How a nanobody reads the exposed strands of an ArsR-family regulator

The surface covered here is built mostly from strands, with two short loops at its edge. One end is greasy, the middle carries an exposed tryptophan flanked by glutamates, and polar side chains lie between them. It belongs to an ArsR family transcriptional regulator from Pectobacterium, and the binder is a nanobody. Every structure and every effect on binding described here was computed by a model that predicts complexes and judges their interfaces; nothing was measured.

Target sequence: MLNLPPKSLTDSFSPAISKIMQEDRRMRILHILIASPAQLTNEDVLKKALRIVGHAISSDLLRTEIMWGAEQGLLEAWNENDLYIVQLTQRGEDIGRGVANTSGVAQVSSET
Starting nanobody, the first parent sequence: EVQLVESGGGLVQAGGSLRLSCVASGIYHGEVGIAWYRQPPGNERDWVATIPYNMDSLADSVKGRFTVSRDNAKNTLYLQMNSLEPEDTATYYCWDAHSTIWGQGTLVTVSS

Structure prediction before any mutation:
């Protein structure tokens, strides 16, 4: 029988943890695109890559993050045959590499 | 399943031209997300050209010399290479973001 933490205990950290996870996830999306051929991939590959780096999210949440990134000018997205194709913009690359910053995306340290 | 086959490589004198072809087989509905890469001897694969998105479609090193086009009837991507230089020597690959499939490559050697 699996005993999970009480729901009320995890709820006390939820808003701060959710913000940290969301901002990290958005930065990881930029990094995955930087490493992708043509700085471009499809949503299925992106979902699998995010899982590997600690962000196991639903397709609905991923599409929400893709649309947010597009609205911020960090990426472009096209739906072809019910599959999103996602490509990094120059601004998205600058933010992903730590050359620029934007609210809502975890910062890359420039001091490593 | 999509398969990609490149052809048209060979030995050419500096200043010459070649046209590479990438033939895709399988059911394919997208018009974007297909790209050319090249791998110079002893180096990493570098992006060369992408079927146009809202982004630059050509790498800076080949602008004005190379063009990319597509034959609508045959699922064939072309790379027209003009004013070839020895530094263009590489194995040229096509890649499809929808399937994440790479072609097997075609070797281009540019002699001085």
């Amino acid at each position: 029988m699996l005993n999970l933490p009480p729901k009320s205990l995890t709820d006390s950290f939820s808003p701060a943890i959710s913000k940290i996870m969301q901002e990290d996830r958005r930065m990881r999306i930029l990094h995955i695109l930087i490493a992708s051929p043509a700085q471009l991939t499809n949503e299925d590959v992106l979902k699998k890559a995010l899982r590997i780096v600690g962000h196991a999210i639903s397709s609905d949440l991923l599409r929400t993050e893709i649309m947010w990134g597009a609205e911020q000018g960090l990426l472009e997205a096209w739906n072809e045959n019910d599959l999103y194709i996602v490509q990094l913009t120059q601004r998205g690359e600058d933010i992903g590499r730590g050359v620029a910053n934007t609210s809502g995306v975890a910062q890359v340290s420039s001091e490593t | 399943e999509v398969q990609l086959v490149e052809s048209g490589g060979g030995l050419v004198q500096a200043g010459g031209s070649l046209r590479l072809s990438c033939v895709a087989s399988g059911i394919y509905h997208g018009e974007v997300g297909i790209a050319w890469y090249r791998q110079p001897p002893g180096n990493e694969r570098d992006w060369v050209a992408t079927i146009p998105y809202n982004m630059d479609s050509l790498a800076d090193s080949v602008k004005g010399r190379f063009t990319v086009s597509r034959d609508n009837a045959k699922n064939t991507l072309y790379l027209q290479m003009n004013s070839l230089e020895p530094e263009d020597t590489a194995t040229y690959y096509c890649w499809d973001a929808h399937s994440t499939i790479w072609g097997q490559g075609t070797l281009v050697t540019v002699s001085s």

Residues are numbered sequentially along each chain. In the starting model, nanobody framework residues Tyr37, Trp47 and Trp102 and CDR3 residue Trp95 cover the target's greasy end, at Pro37, Ala38 and Leu40. CDR3 residues Ala97 and His98 hydrogen-bond through their backbones to target Asn42. CDR2 residue Tyr53 packs against target Trp78, and its neighbor Asn54 hydrogen-bonds to target Glu76. Each candidate below edits the current parent sequence, and replaces it only if the model favors the candidate.

In CDR2, what does Pro52→Ser do, exchanging a rigid, greasy residue for a small hydroxyl?
Prediction: the edit is predicted to be beneficial, and Ser52 joins the parent sequence. Pro52 makes no steady contact with the target, whereas Ser52 hydrogen-bonds to target Gln87. A likely reason is that a small polar side chain gives this polar spot a partner that proline cannot.

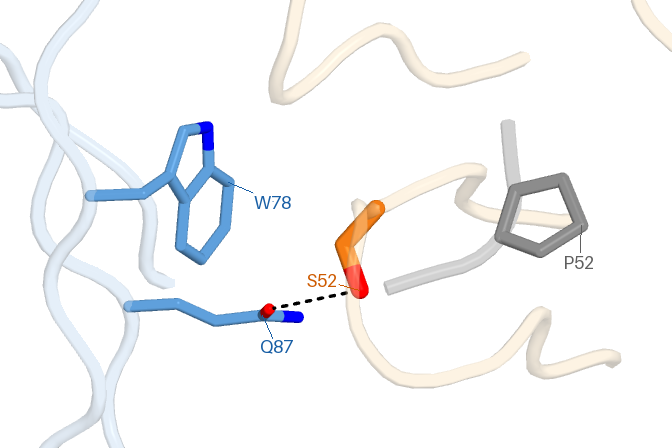
Close-up of Pro52→Ser, with the old side chain in gray, the new one in orange and target residues Trp78 and Gln87 in blue. Dashes in these pictures mark polar contacts in a single prediction; some don't hold up in repeat predictions, and the text doesn't count them.

In CDR1, can Glu31→Ile replace a charged side chain with a greasy one?
Prediction: strongly deleterious; the parent sequence is unchanged. Glu31 hydrogen-bonds through its backbone to target Glu80, and with Ile31 the model no longer settles on a trustworthy placement. Perhaps a greasy side chain suits this charged edge poorly, though the backbone bond alone does not explain the result.

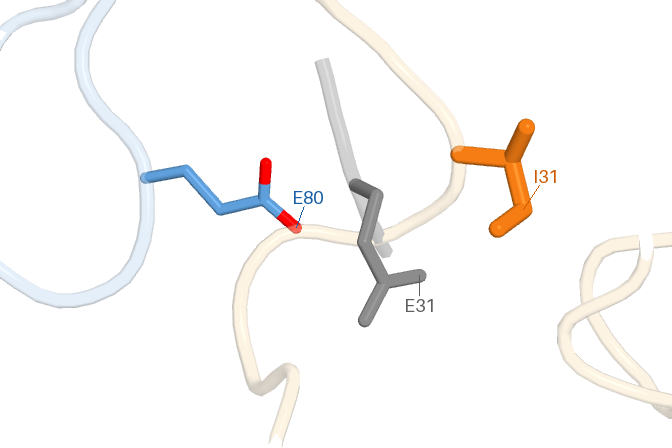
Close-up of Glu31→Ile, laid onto the earlier design's pose, with target residue Glu80.

Next door, how does Val32→Arg fare, putting a long positive side chain where a compact greasy one was?
Prediction: this candidate is less likely to bind, by the model, and the edit is not kept. Val32 packs on target Trp78 and Ile85 and bonds through its backbone to Glu80. Arg32 keeps only the backbone bond, so lost greasy packing probably accounts for the decline.

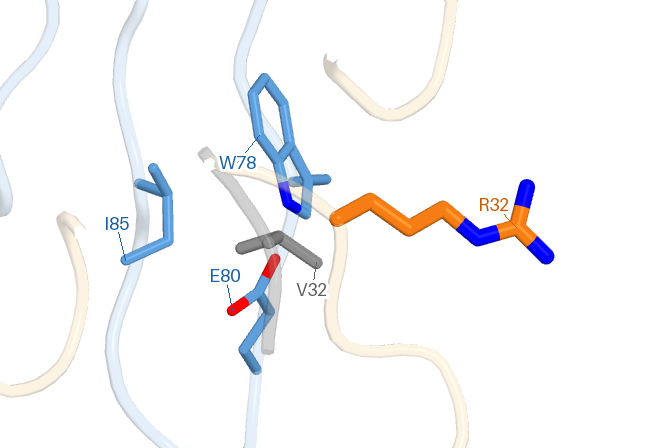
Close-up of Val32→Arg with target residues Trp78, Glu80 and Ile85.

In CDR3, is His98→Tyr, a larger aromatic ring with a hydroxyl, an improvement?
Prediction: yes, the edit is predicted to be beneficial, and Tyr98 enters the parent sequence. The backbone bond to target Asn42 and the packing on Leu83 and Ile85 both persist. Tyr98 also packs on Glu80 and Asn81 and hydrogen-bonds to Asn81. Tyrosine seems to suit a place where greasy and polar target residues meet, since it offers both a ring and a hydroxyl.

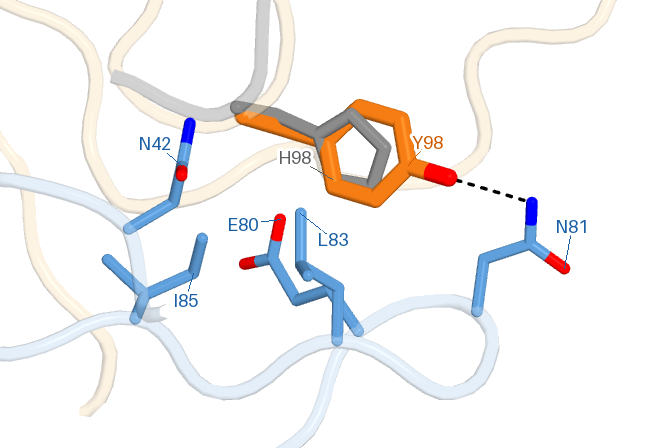
Close-up of His98→Tyr with target residues Asn42, Glu80, Asn81, Leu83 and Ile85.

Can Tyr53→Arg in CDR2 stand in for an aromatic ring with a long, charged chain?
Prediction: strongly deleterious, so Tyr53 stays. Arg53 still packs on target Trp78, as Tyr53 does. Elsewhere, Thr50 gains packing on Ala38 and Asn54 on Glu76, while Val32 loses its packing on Trp78. Losing ring-to-ring contact may matter, but these contacts do not account for so large a drop.

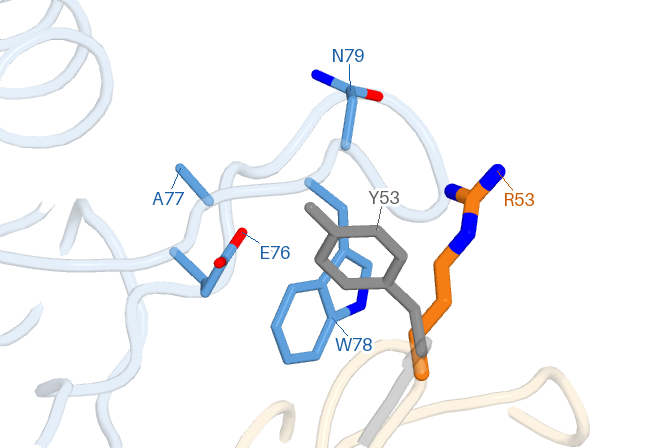
Close-up of Tyr53→Arg with target residues Glu76, Ala77, Trp78 and Asn79.

Back at the serine in CDR2, does Ser52→Gln help by offering a longer polar side chain?
Prediction: this candidate is far less likely to bind, by the model, and serine remains. In the parent, Ser52 packs on target Trp78 and hydrogen-bonds to Gln87. Gln52 is polar too, yet no dependable placement emerges. Its extra length may be the difficulty.

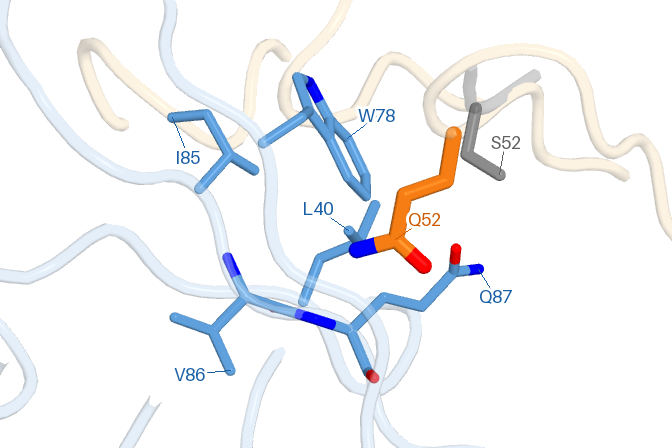
Close-up of Ser52→Gln, laid onto the earlier design's pose, with target residues Leu40, Trp78, Ile85, Val86 and Gln87.

What if the replacement is shorter but negatively charged, as in Ser52→Asp?
Prediction: strongly deleterious again, with the parent sequence unchanged. The serine's contacts with target Trp78 and Gln87 cannot be relied on once Asp52 is present, because the modelled pose is uncertain. A negative charge is probably unwelcome on a surface that already holds glutamates.

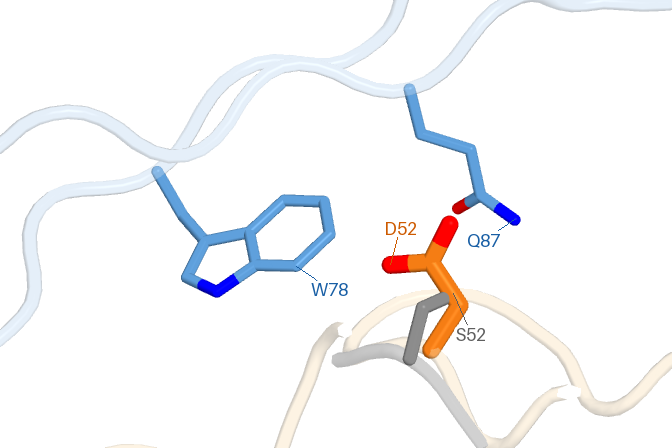
Close-up of Ser52→Asp, laid onto the earlier design's pose, with target residues Trp78 and Gln87.

Might Ser52→Trp gain by adding a broad aromatic surface near the target's own tryptophan?
Prediction: no; the edit is predicted to be highly deleterious and is dropped. The model finds no convincing arrangement for Trp52, so the small serine's bond to target Gln87 has no reliable successor. Sheer bulk is the plainest suspect.

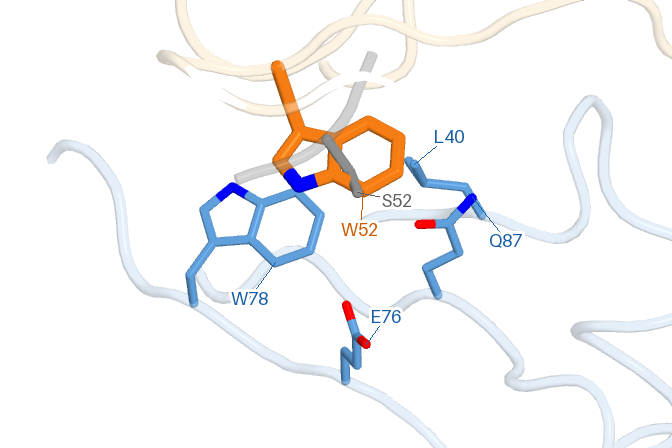
Close-up of Ser52→Trp with target residues Leu40, Glu76, Trp78 and Gln87.

And Ser52→Leu, which is greasy but smaller than tryptophan?
Prediction: this too is much less likely to bind, by the model, and Ser52 is retained. Leucine has no polar group with which to replace the hydrogen bond to target Gln87, and the pose is again unreliable. That missing polarity is a reasonable explanation.

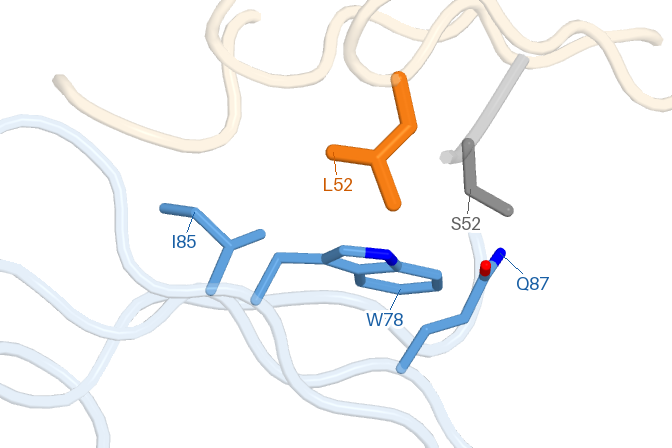
Close-up of Ser52→Leu with target residues Trp78, Ile85 and Gln87.

What follows from His29→Phe/Gly33→Lys/Tyr98→Ile, two edits in CDR1 and one in CDR3?
Prediction: the combination is strongly deleterious, and none of it is kept. His29 has no steady contact and Gly33 only grazes target Leu40, Trp78 and Glu80, but Tyr98 holds Asn42, Glu80, Asn81, Leu83 and Ile85. Isoleucine cannot supply tyrosine's hydroxyl bond to Asn81, which may contribute. Because the edits came together and the pose is uncertain, the blame cannot be divided.

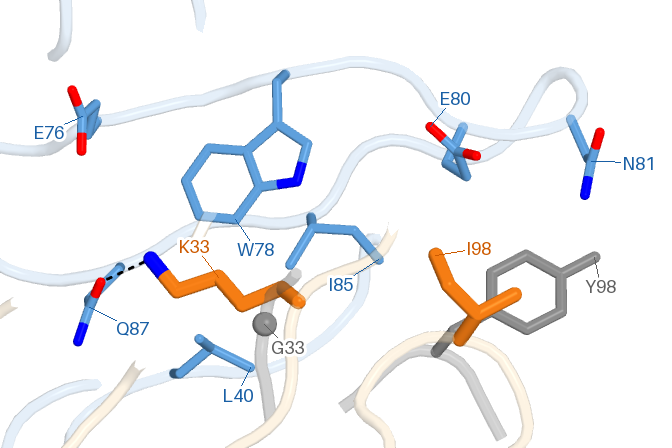
Close-up of Tyr98→Ile and Gly33→Lys with target residues Leu40, Glu76, Trp78, Glu80, Asn81, Ile85 and Gln87.

In CDR1, does Gly30→Asp make use of a residue that has no steady contact?
Prediction: strongly deleterious; glycine stays. Asp30 comes only marginally near target Glu80. Two negative charges would tend to repel each other, which is a possible reason, although so slight a contact leaves much of the drop unexplained.

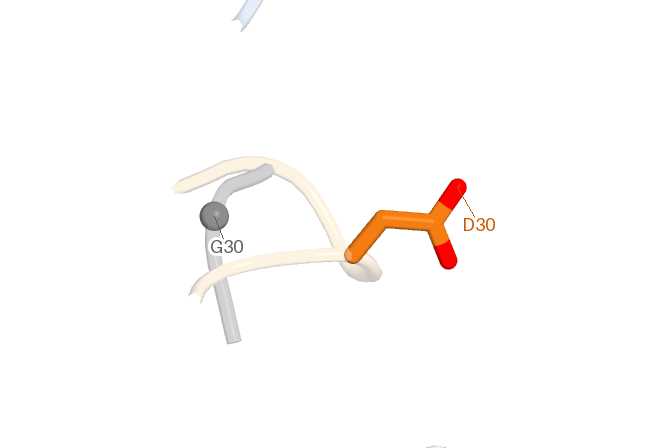
Close-up of Gly30→Asp, with the old binder laid onto the new pose and no target residue close enough to be drawn.

How much depends on the side chain in CDR2 that Tyr53→Gly removes?
Prediction: a great deal; this candidate is far less likely to bind, by the model, so the parent keeps its tyrosine. Tyr53 packs on target Trp78, and glycine has no side chain to do so. The loss of that aromatic contact fits the outcome, and the model cannot place the variant with confidence.

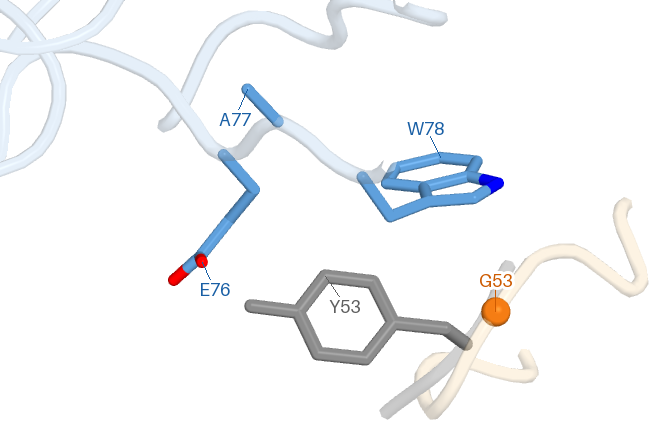
Close-up of Tyr53→Gly with target residues Glu76, Ala77 and Trp78.

Is Val32→Ala, a mere trimming of a greasy CDR1 side chain, tolerated?
Prediction: it is deleterious, though less severely than many edits here, and Val32 stays. Valine packs on target Trp78, while the smaller alanine packs on Ile85 instead. Glu31 gains a backbone hydrogen bond to Trp78, evidently without making up the difference. Reduced greasy surface against the tryptophan is the likely cost.

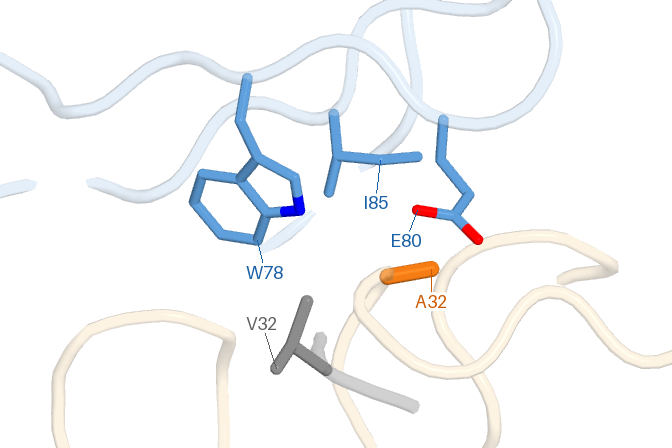
Close-up of Val32→Ala with target residues Trp78, Glu80 and Ile85.

Can Tyr53→Asp work, with a small acid in place of the ring?
Prediction: strongly deleterious, and the edit is discarded. Aspartate offers no aromatic surface for target Trp78, and it brings negative charge to a neighborhood containing Glu76. The missing ring is the simpler inference, as it also fits glycine's failure. No trustworthy pose results.

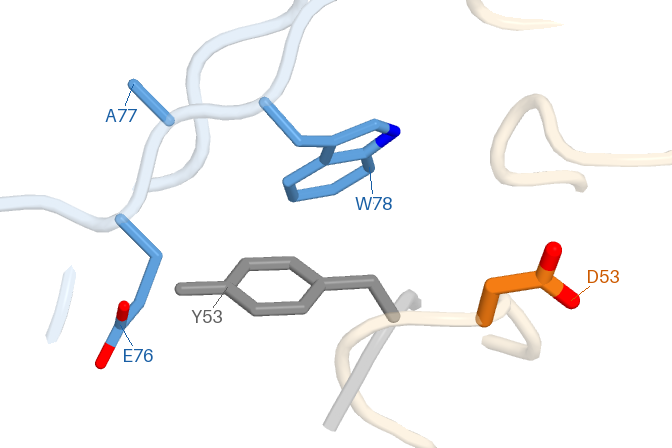
Close-up of Tyr53→Asp with target residues Glu76, Ala77 and Trp78.

What of Gly30→Glu/Ala97→Tyr/Tyr98→Ala, which adds an acid in CDR1 and moves the bulk within CDR3?
Prediction: the set is strongly deleterious, leaving the parent as it was. Ala98 lacks the ring and hydroxyl with which Tyr98 meets target Glu80, Asn81, Leu83 and Ile85, a plausible part of the loss. The uncertain pose and the joint edits prevent any firmer division.

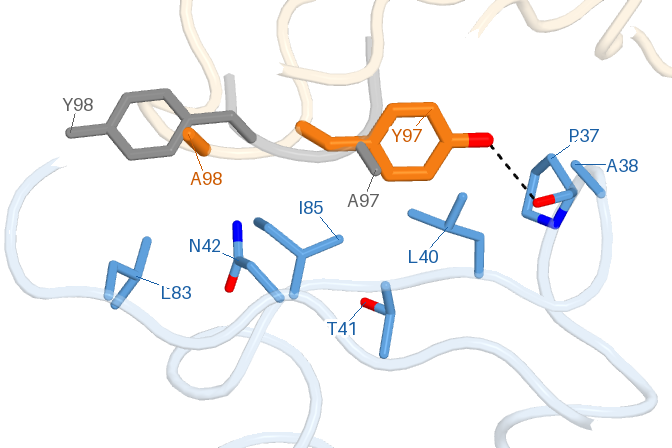
Close-up of Tyr98→Ala and Ala97→Tyr with target residues Pro37, Ala38, Leu40, Thr41, Asn42, Leu83 and Ile85.

Does Leu58→Tyr, at the far end of CDR2, matter?
Prediction: yes, it is strongly deleterious, and leucine is kept. Neither Leu58 nor Tyr58 has a steady contact with the target, so the contacts offer no explanation.

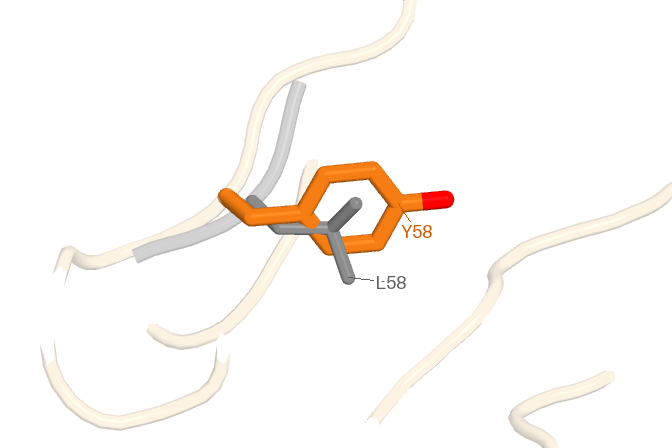
Close-up of Leu58→Tyr, with no target residue close enough to be drawn.

What happens with Glu31→Lys/Val32→Arg/Met55→Arg, which puts three positive charges into CDR1 and CDR2?
Prediction: the trio is beneficial, and all three edits join the parent sequence. Lys31 forms a backbone hydrogen bond to target Glu80, Arg32 packs on Trp78 and bonds to Glu80 through its backbone, and Arg55 forms a salt bridge with Glu76. Positive charge beside these glutamates probably helps. Val32→Arg alone was deleterious in an earlier parent, so the gain belongs to the set, not to any one member.

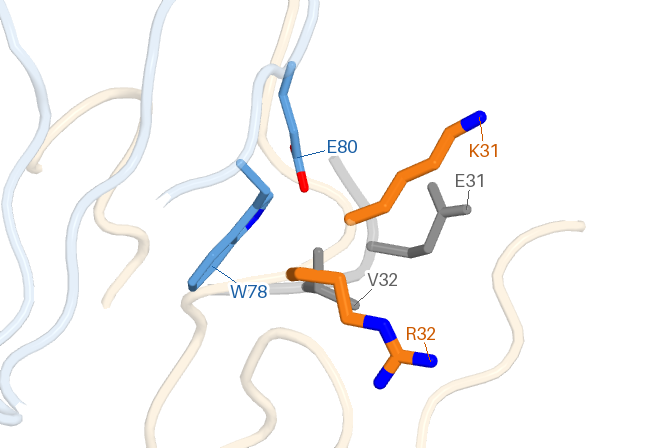
Close-up of Val32→Arg and Glu31→Lys with target residues Trp78 and Glu80.

With those charges in place, can CDR3 accept Ala97→Tyr?
Prediction: no, this candidate is much less likely to bind, by the model, and Ala97 stays. Tyr97 keeps the backbone bond to target Asn42, packs on Leu40 and hydrogen-bonds to the backbone of Pro37. Trp47, Thr50 and Arg55 gain contacts as well. However, Arg32 loses Trp78 and Glu80, and Tyr37 loses its bond to the backbone of Ala38. The added bulk may disturb better-placed neighbors.

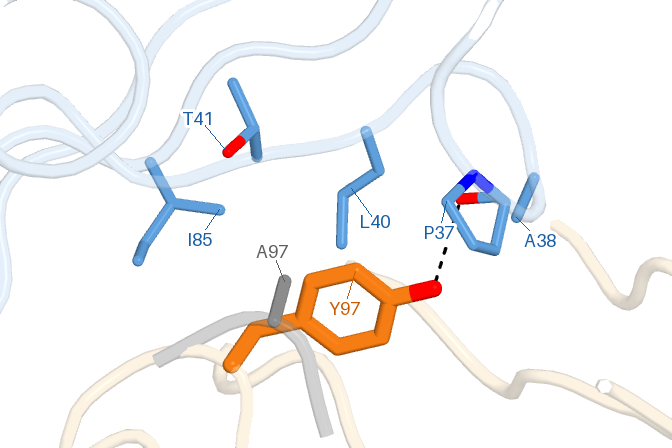
Close-up of Ala97→Tyr with target residues Pro37, Ala38, Leu40, Thr41 and Ile85.

The best design therefore carries Pro52→Ser, His98→Tyr, Glu31→Lys, Val32→Arg and Met55→Arg. It is predicted to be far better than the starting nanobody, with a confidently modelled interface.
Final sequence: EVQLVESGGGLVQAGGSLRLSCVASGIYHGKRGIAWYRQPPGNERDWVATISYNRDSLADSVKGRFTVSRDNAKNTLYLQMNSLEPEDTATYYCWDAYSTIWGQGTLVTVSS

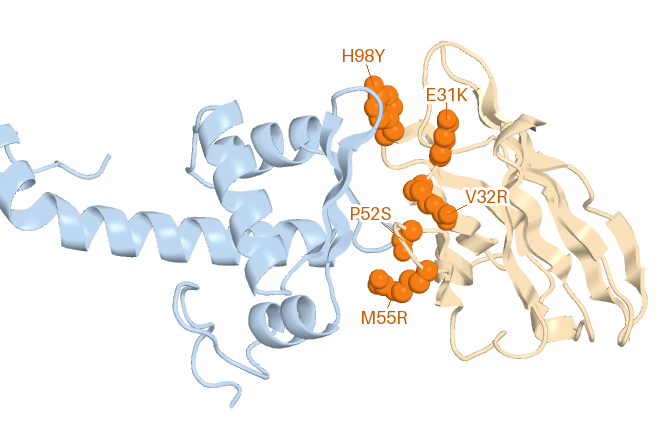
The whole final complex, with the target in pale blue, the binder in pale orange and the side chains that differ from the start as orange spheres.

What does this target want from a binder? The predictions favor an aromatic residue at 53 against target Trp78, since arginine, glycine and aspartate all fare far worse there. They favor serine at 52, small and able to bond to Gln87; longer, greasy or acidic replacements all fail. Position 98 does best with tyrosine, whose ring and hydroxyl serve a mixed patch, although its two later replacements were tested only alongside other edits. Positive side chains at 31, 32 and 55 suit the glutamates as a group, but their separate shares are unknown, and arginine at 32 was unfavorable by itself. Alanine at 97 should stay small. Tyr37, Trp47, Trp95 and Trp102 cover the greasy end around Pro37, Ala38 and Leu40; none was varied, so their importance is inferred from contacts alone. The predictions advise against an acid at 30, a greasy residue at 31 and tyrosine at 58, the last for reasons the contacts do not show.